A site assembled from several helices poses a mixed chemical problem: a binder must cover exposed nonpolar side chains while accommodating the polar groups between them. The target here was a G-protein coupled receptors family 2 profile 2 domain-containing protein from flowering plants (Mesangiospermae), and its partner was a three-helix minibinder of 68 residues. All structures and binding effects came from computation, not from measurement.

The target sequence, possibly one domain of the protein: MATVLSLHDRGILTAVNSGASSLSFVGSGFIVLCYSLFKELRKFSFKLVFYLSLSDMLCSFFNMVGDPSKGFFCYAQGYTTHFFCVASFLWTTTIAFTLHRTVVRHKTDVEDLEAIFHLYVWGTSLVMTVIRSIGNDHTHLGAWCWAQTGRTGKAIHFITFYVPLWGAILYNGFTYFQVIRMLNNATRMAVGMSDRAYQFDSRTDTKALNRWGYYPLILIGSWAFGTINRIHDFIEPGHKIFWLTFLDVGTAGLMGLFNSIAYGLNASVRRAISERLELFWPERLKRWFPNSSRHRNQQQQSELVSLKVQDQQ

The starting binder: DMMAVAIGLRRRLIALKKALREHPEDAEEIEAAIAEVEEYIETVSQYIRHEGDPEEVKLLEQFFKMLQ

Here is the predicted structure of the unmutated complex.
């Protein structure tokens, strides 16, 4: 008896779902507000993060809403959650694609592709949601209003959500690996390939770049337990495991929070926030004000002058 | 810091162009190395344009203008 159907266990799962989705809604909503309020953040790369956060916010909102055992609202929750969660991980692929196209391919036309990104994300999400709706038994109105009860329905749910998800994880992983590798090679070329000295400096730079390595890990962490739970449910449909279901619901609900932290709280957002805070407390500026930025700019300017002299020789 | 990497790559490019003038018998190898360094300069420049704040982008553009 791995699954316990007690009122206590169901109450815990409901609380976990509501709590995780509430955190994701707040995190995603904060990033949406930052994009809307701070004009210095409205460049194309962060515009894609805004679309990601909007998708996460909407997915979390519909997941938070009460779940009556019957009725239109239950069906609407199931389909809107599927739609916006697929849109969310597809926006992560557009972020990875844009970085790769700009940095590796040296193309400057990524802003012209925005309409194609919208067609790709919303079109694919719609198709997957429609195919999932075909696989549902529309005559069953029980507590599982969007739940699949047969093997065909469970397979269609897996194919329309988890297969594209793991495709996105693999694409993102490969793409960020290529970008990180290219930047590391450029750094090696710049310092003349001293193995020991380069390795120490590369750790410092890699710490900043390892943020991109976390992006595919967010989707893995959010959906690994859900993937395992779906496979287990397909193999042994009569045996529910409470702790696997707890982790499934919890980590899936937290995806928007993880995305808002990893994609949303970048250096530009943190600088925009600290600039507003510095208006009220100038004596605290040294911790967060970029003194090193002005000093760095002066140092880099003197290096440019030395390069000019070297070039003339 | 990627701006520092860009400056280092430009320094290496200048050294390679000097080597090409001094050793024309090795021109094919030196021109291949120059092309590789120019590729990496473009890669780092696009990264800075994509991820950098407006101050860093402005400095990058001054960097290219100054070395024309």

In the starting model, the binder's second helix lay along target residues L99, T102, V103 and H106, reaching across to M182, L183 and W212. Its first helix met the target around M189 and A190 and, together with the third, flanked the target helix that runs through Q300, L304 and L307. Each round altered the working design, meaning the best variant so far.

Carrying V44F, the binder of the first round was predicted to be severely impaired relative to the start. V44, in helix 2, had only grazed the target's A186, and with phenylalanine there the binder could not be placed reliably. The gap may have been too small for an aromatic ring, although no dependable structure showed this. Valine was retained.

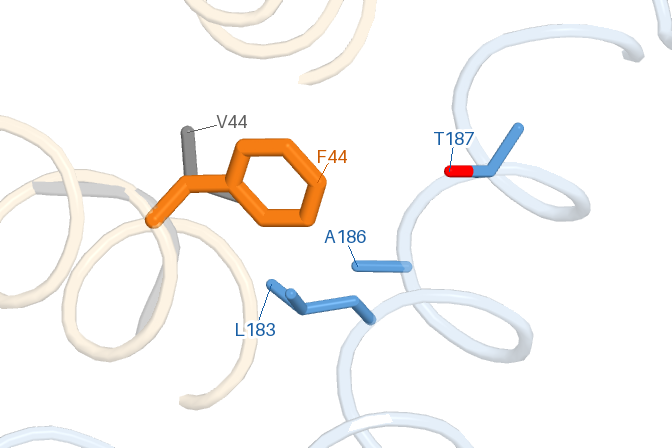
V44F beside target residues L183, A186 and T187, with the old side chain in gray, the new one in orange and the target's residues in blue. Here and below, any dashes link polar atoms that lie close in one sampled model; the text counts only contacts that most of the models share.

With F63M, the second round's variant ranked above the working design in predicted binding. In helix 3, phenylalanine had rested on the target's L304, whereas methionine reached both L304 and L307, suggesting that a flexible chain fitted these leucines better than a rigid ring. Elsewhere, binder R11 gained a hydrogen bond to target Q310, while binder I7 and E51 lost touch with Q300 and W212, respectively. F63M was carried forward.

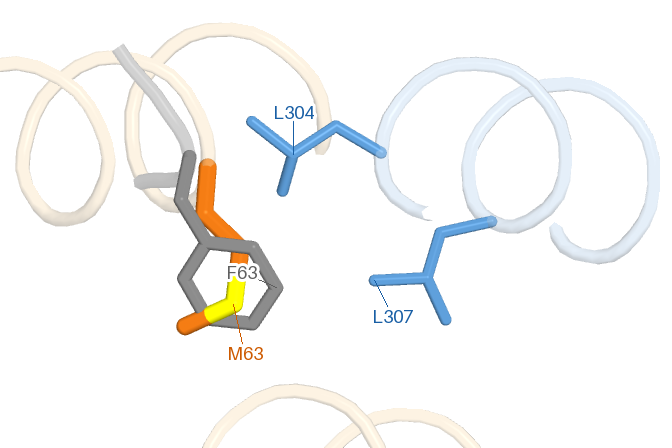
F63M beside target residues L304 and L307.

For M3T, in round three, the best estimate was that binding stayed about the same. Near the start of helix 1, methionine's packing against target Q300 gave way to a hydrogen bond from threonine to the same residue. The exchange appeared to be an even one, and M3 remained.

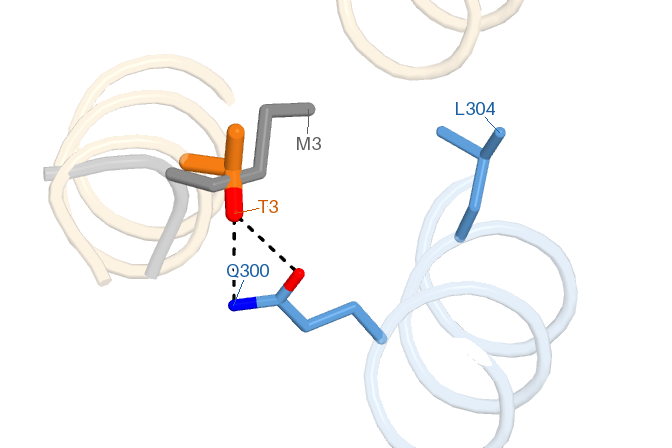
M3T with target residues Q300 and L304.

The Q46E variant of round four was expected to bind less tightly than the working design. Both side chains lay against target T102 from helix 2, so the contacts alone did not explain the loss. One possibility was the cost of partly removing a carboxylate from water without a compensating partner. The mutation was dropped.

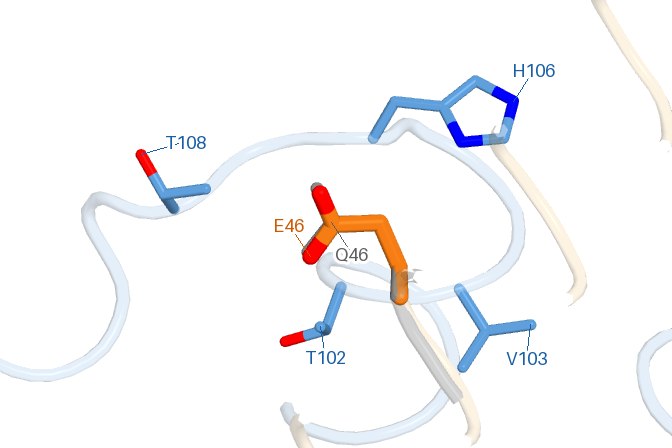
Q46E among target residues T102, V103, H106 and T108.

Round five introduced I7M, and the computed verdict was an equivalent binder. From helix 1, methionine touched the same target residues as isoleucine, namely E303, L304 and L307. Either nonpolar shape apparently served, and I7 stayed.

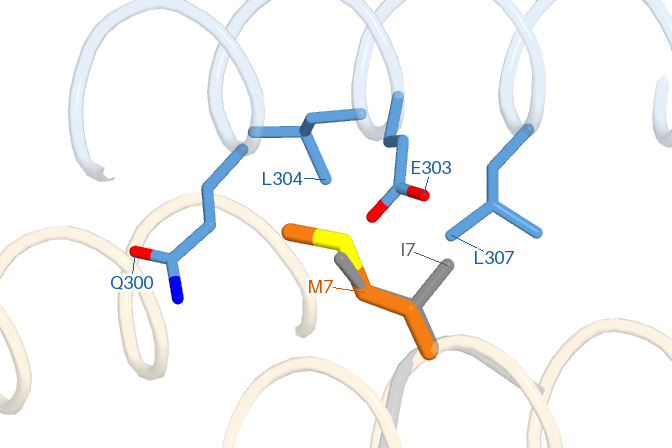
I7M beside target residues Q300, E303, L304 and L307.

In round six, the model indicated that Q46N strengthened the interface. Asparagine kept glutamine's contact with target T102 and added a hydrogen bond to its backbone. Nearby, binder Y40 gained contact with target M182, and binder Y47 with L99. A neutral amide shorter by one methylene plausibly suited the backbone geometry and let helix 2 settle more closely. Q46N joined F63M in the working design.

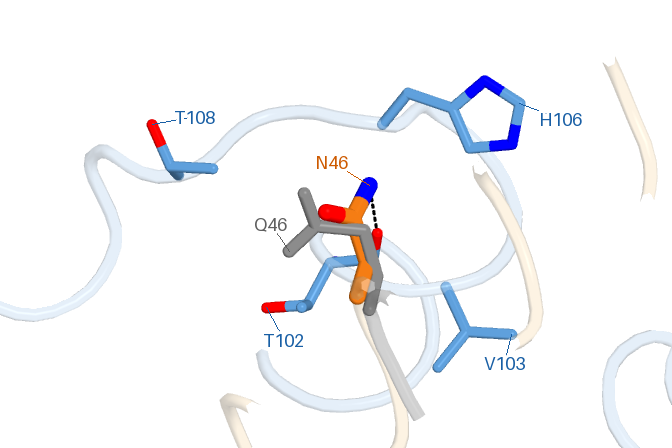
Q46N among target residues T102, V103, H106 and T108.

Carrying E36K, the binder of round seven was essentially unchanged in predicted binding. Glutamate in helix 2 had leaned on target M189, which lysine only brushed, while binder E39 picked up contact with target M182. The tolerance of a charge reversal suggested that charge mattered little here. E36 was kept.

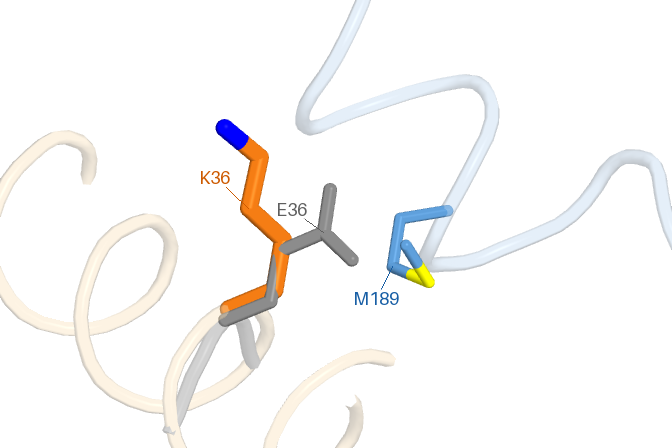
E36K near target residue M189.

With I14K, T43W and N46L together, round eight's variant ranked far below the working design in predicted binding, and no trustworthy bound arrangement emerged. Previously, I14 in helix 1 had touched target L307, Q310 and D311. T43 in helix 2 had nestled against V103 and M182 while hydrogen bonding to H106, and N46 had bonded to the T102 backbone. Added charge, added bulk or lost hydrogen bonds could each have contributed, but their effects could not be separated. All were discarded.

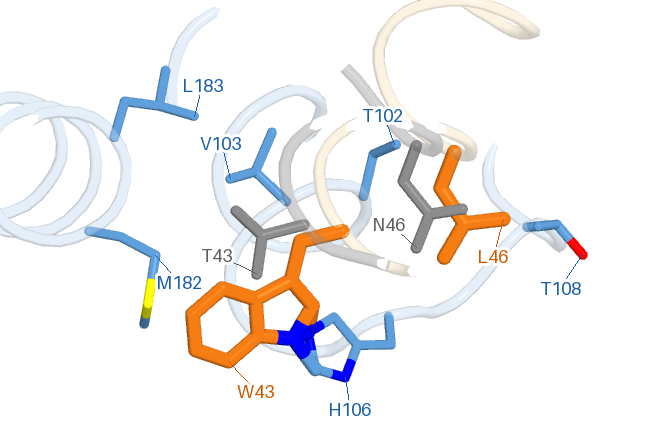
T43W and N46L with target residues T102, V103, H106, T108, M182 and L183.

For Y47I, in round nine, the prediction was that binding weakened greatly. Tyrosine had stretched from helix 2 across target L99, V103, L183 and W212, whereas isoleucine reached only V103 and W212. Binder M2 gained contact with L183, and the hydrogen bond to target H106 passed from binder T43 to N46. Hydrophobicity alone seemed insufficient without the reach of the aromatic side chain, and Y47 was retained.

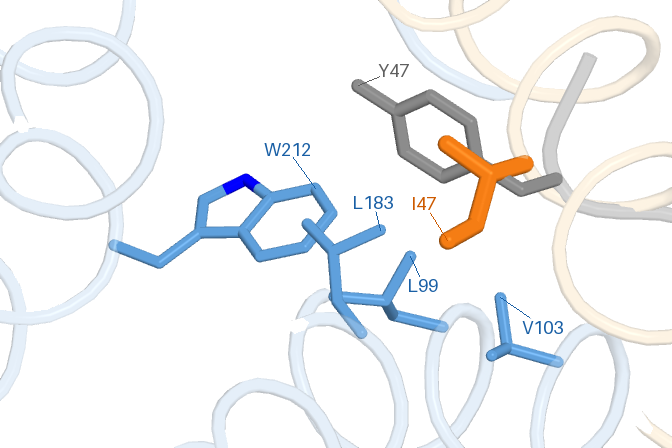
Y47I among target residues L99, V103, L183 and W212.

Round ten's variant, combining E39Y, E42N and H50S in helix 2, was expected to bind about as well as the working design. Positions 39 and 42 still touched target H106, and Y39 added contact with M182 and a hydrogen bond to the V104 backbone. S50 preserved a backbone hydrogen bond with target S45 but gave up histidine's packing against S45, L99 and T102. Binder T43 also gained a backbone hydrogen bond with H106, and binder E51 met L99. Gains and losses may have cancelled, or each may have been small. None was adopted.

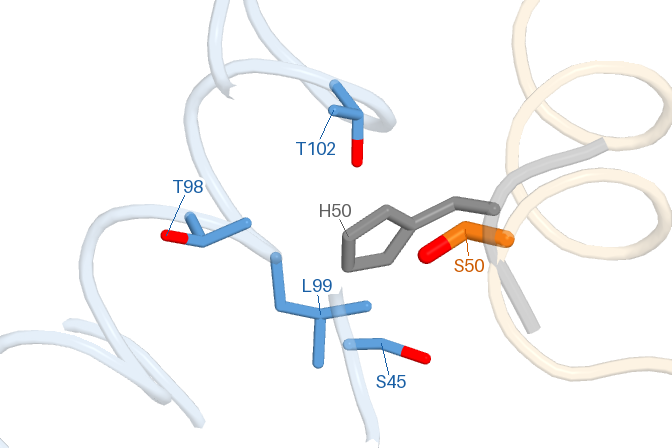
H50S beside target residues S45, T98, L99 and T102.

Round eleven brought R10H, and the modelled verdict was a comparable binder. Histidine lay against target L307 from helix 1 as arginine had, implying that this contact did not require a long, positively charged side chain. The working design stood.

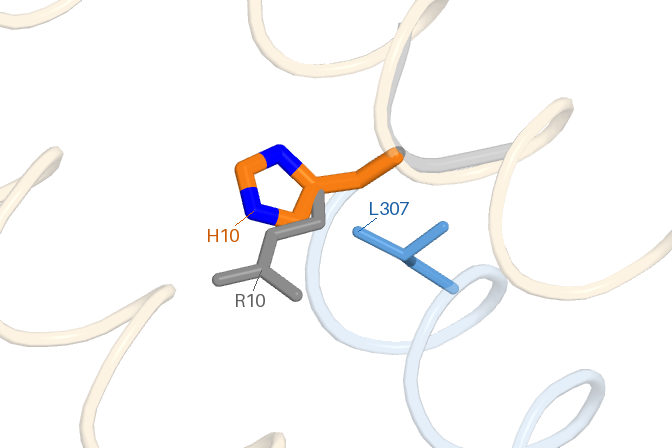
R10H next to target residue L307.

In round twelve, the model suggested that H50Y left the strength of the interface about the same. Tyrosine kept the packing against target S45, L99 and T102, extended it to F44 and V110, and hydrogen bonded to T98, although the backbone bond with S45 disappeared. The broader footprint brought no evident advantage, so H50 remained.

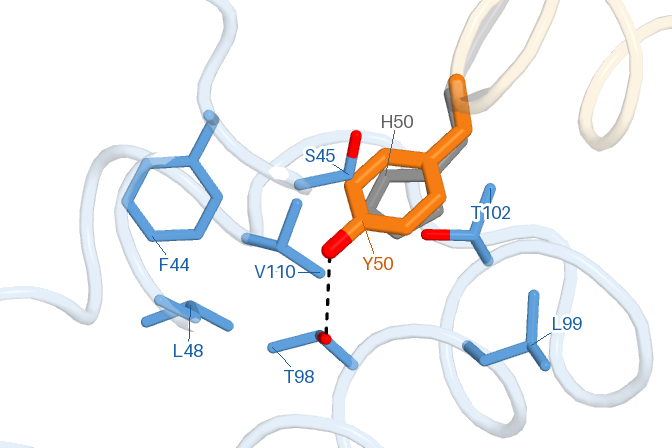
H50Y among target residues F44, S45, T98, L99, T102 and V110.

Carrying R10N, V37T and L59M, the binder of round thirteen was improved in predicted binding over the working design. N10 in helix 1 still touched target L307, and T37 in helix 2 still touched M189. In helix 3, M59 kept leucine's contact with target Q300 but exchanged Q301 for L304. Binder R11 gained a backbone hydrogen bond with target Q310, while binder Q62 lost its bond to Q301. Methionine meeting a nonpolar partner offered one explanation, but no mutation was isolated as the cause. All three were carried forward.

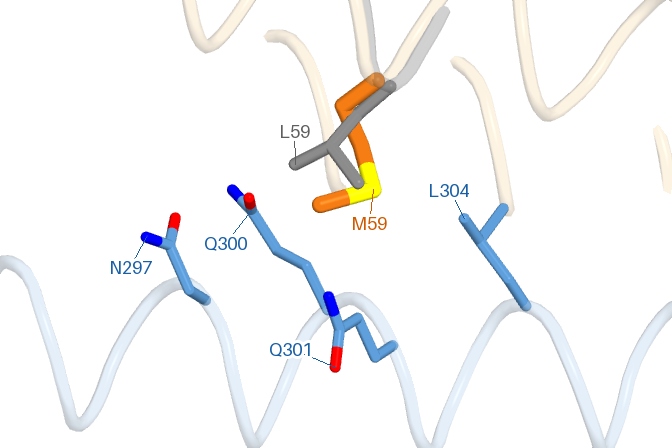
L59M beside target residues N297, Q300, Q301 and L304.

With A4L, round fourteen's variant ranked alongside the working design in predicted binding. Alanine in helix 1 had touched target F200, whereas leucine met Y198, D201, Q299, Q300 and E303. Binder D1 and I7 gained contact with target R296 and L307, respectively, and binder R11 traded its L307 contact for a salt bridge with E303. Leucine's largely polar surroundings may have offered little reward for a larger nonpolar group. A4 stayed.

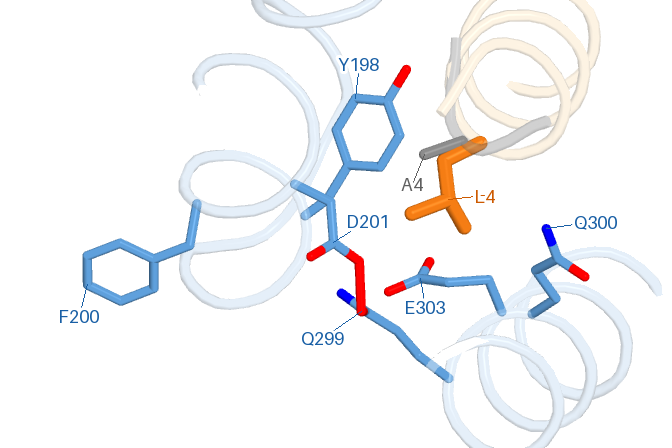
A4L among target residues Y198, F200, D201, Q299, Q300 and E303.

The best design overall was that of round thirteen, which contained R10N, V37T, Q46N, L59M and F63M and ranked far above the start in predicted binding. Its interface was modelled with confidence.

Its sequence: DMMAVAIGLNRRLIALKKALREHPEDAEEIEAAIAETEEYIETVSNYIRHEGDPEEVKMLEQMFKMLQ

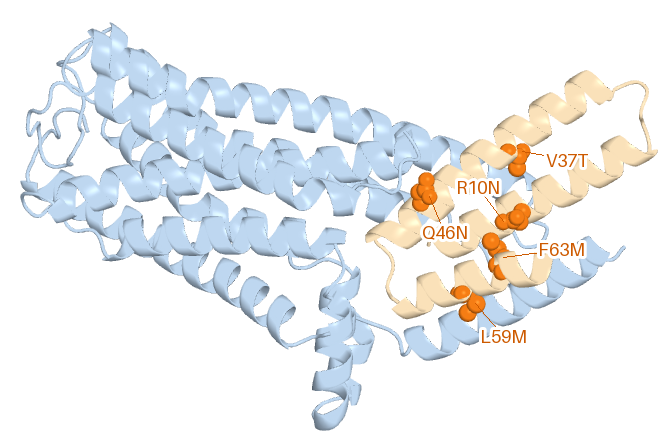
The whole final complex, with the target in pale blue, the binder in pale orange and the side chains that differ from the start as orange spheres.

Taken together, the predictions favored a binder whose second helix combined nonpolar coverage with well-placed polar groups. At binder position 47 they preferred tyrosine, spanning target L99, V103, L183 and W212, and at 46 a short, neutral amide able to bond to the T102 backbone. They also favored keeping valine at 44 and, less certainly, threonine at 43 beside target H106 and isoleucine at 14 beside L307. Against the target's L304 and L307, flexible nonpolar chains fared well: methionine at 63 on its own evidence, and at 59 only as part of a group.

Binder positions 3, 4, 7, 10, 36 and 50 tolerated the alternatives tried, and extra contacts alone did not ensure tighter predicted binding. The changes to avoid, by these predictions, were a bulky ring at 44, a negative charge at 46, a shorter aliphatic chain at 47, and the combination of lysine at 14, tryptophan at 43 and leucine at 46.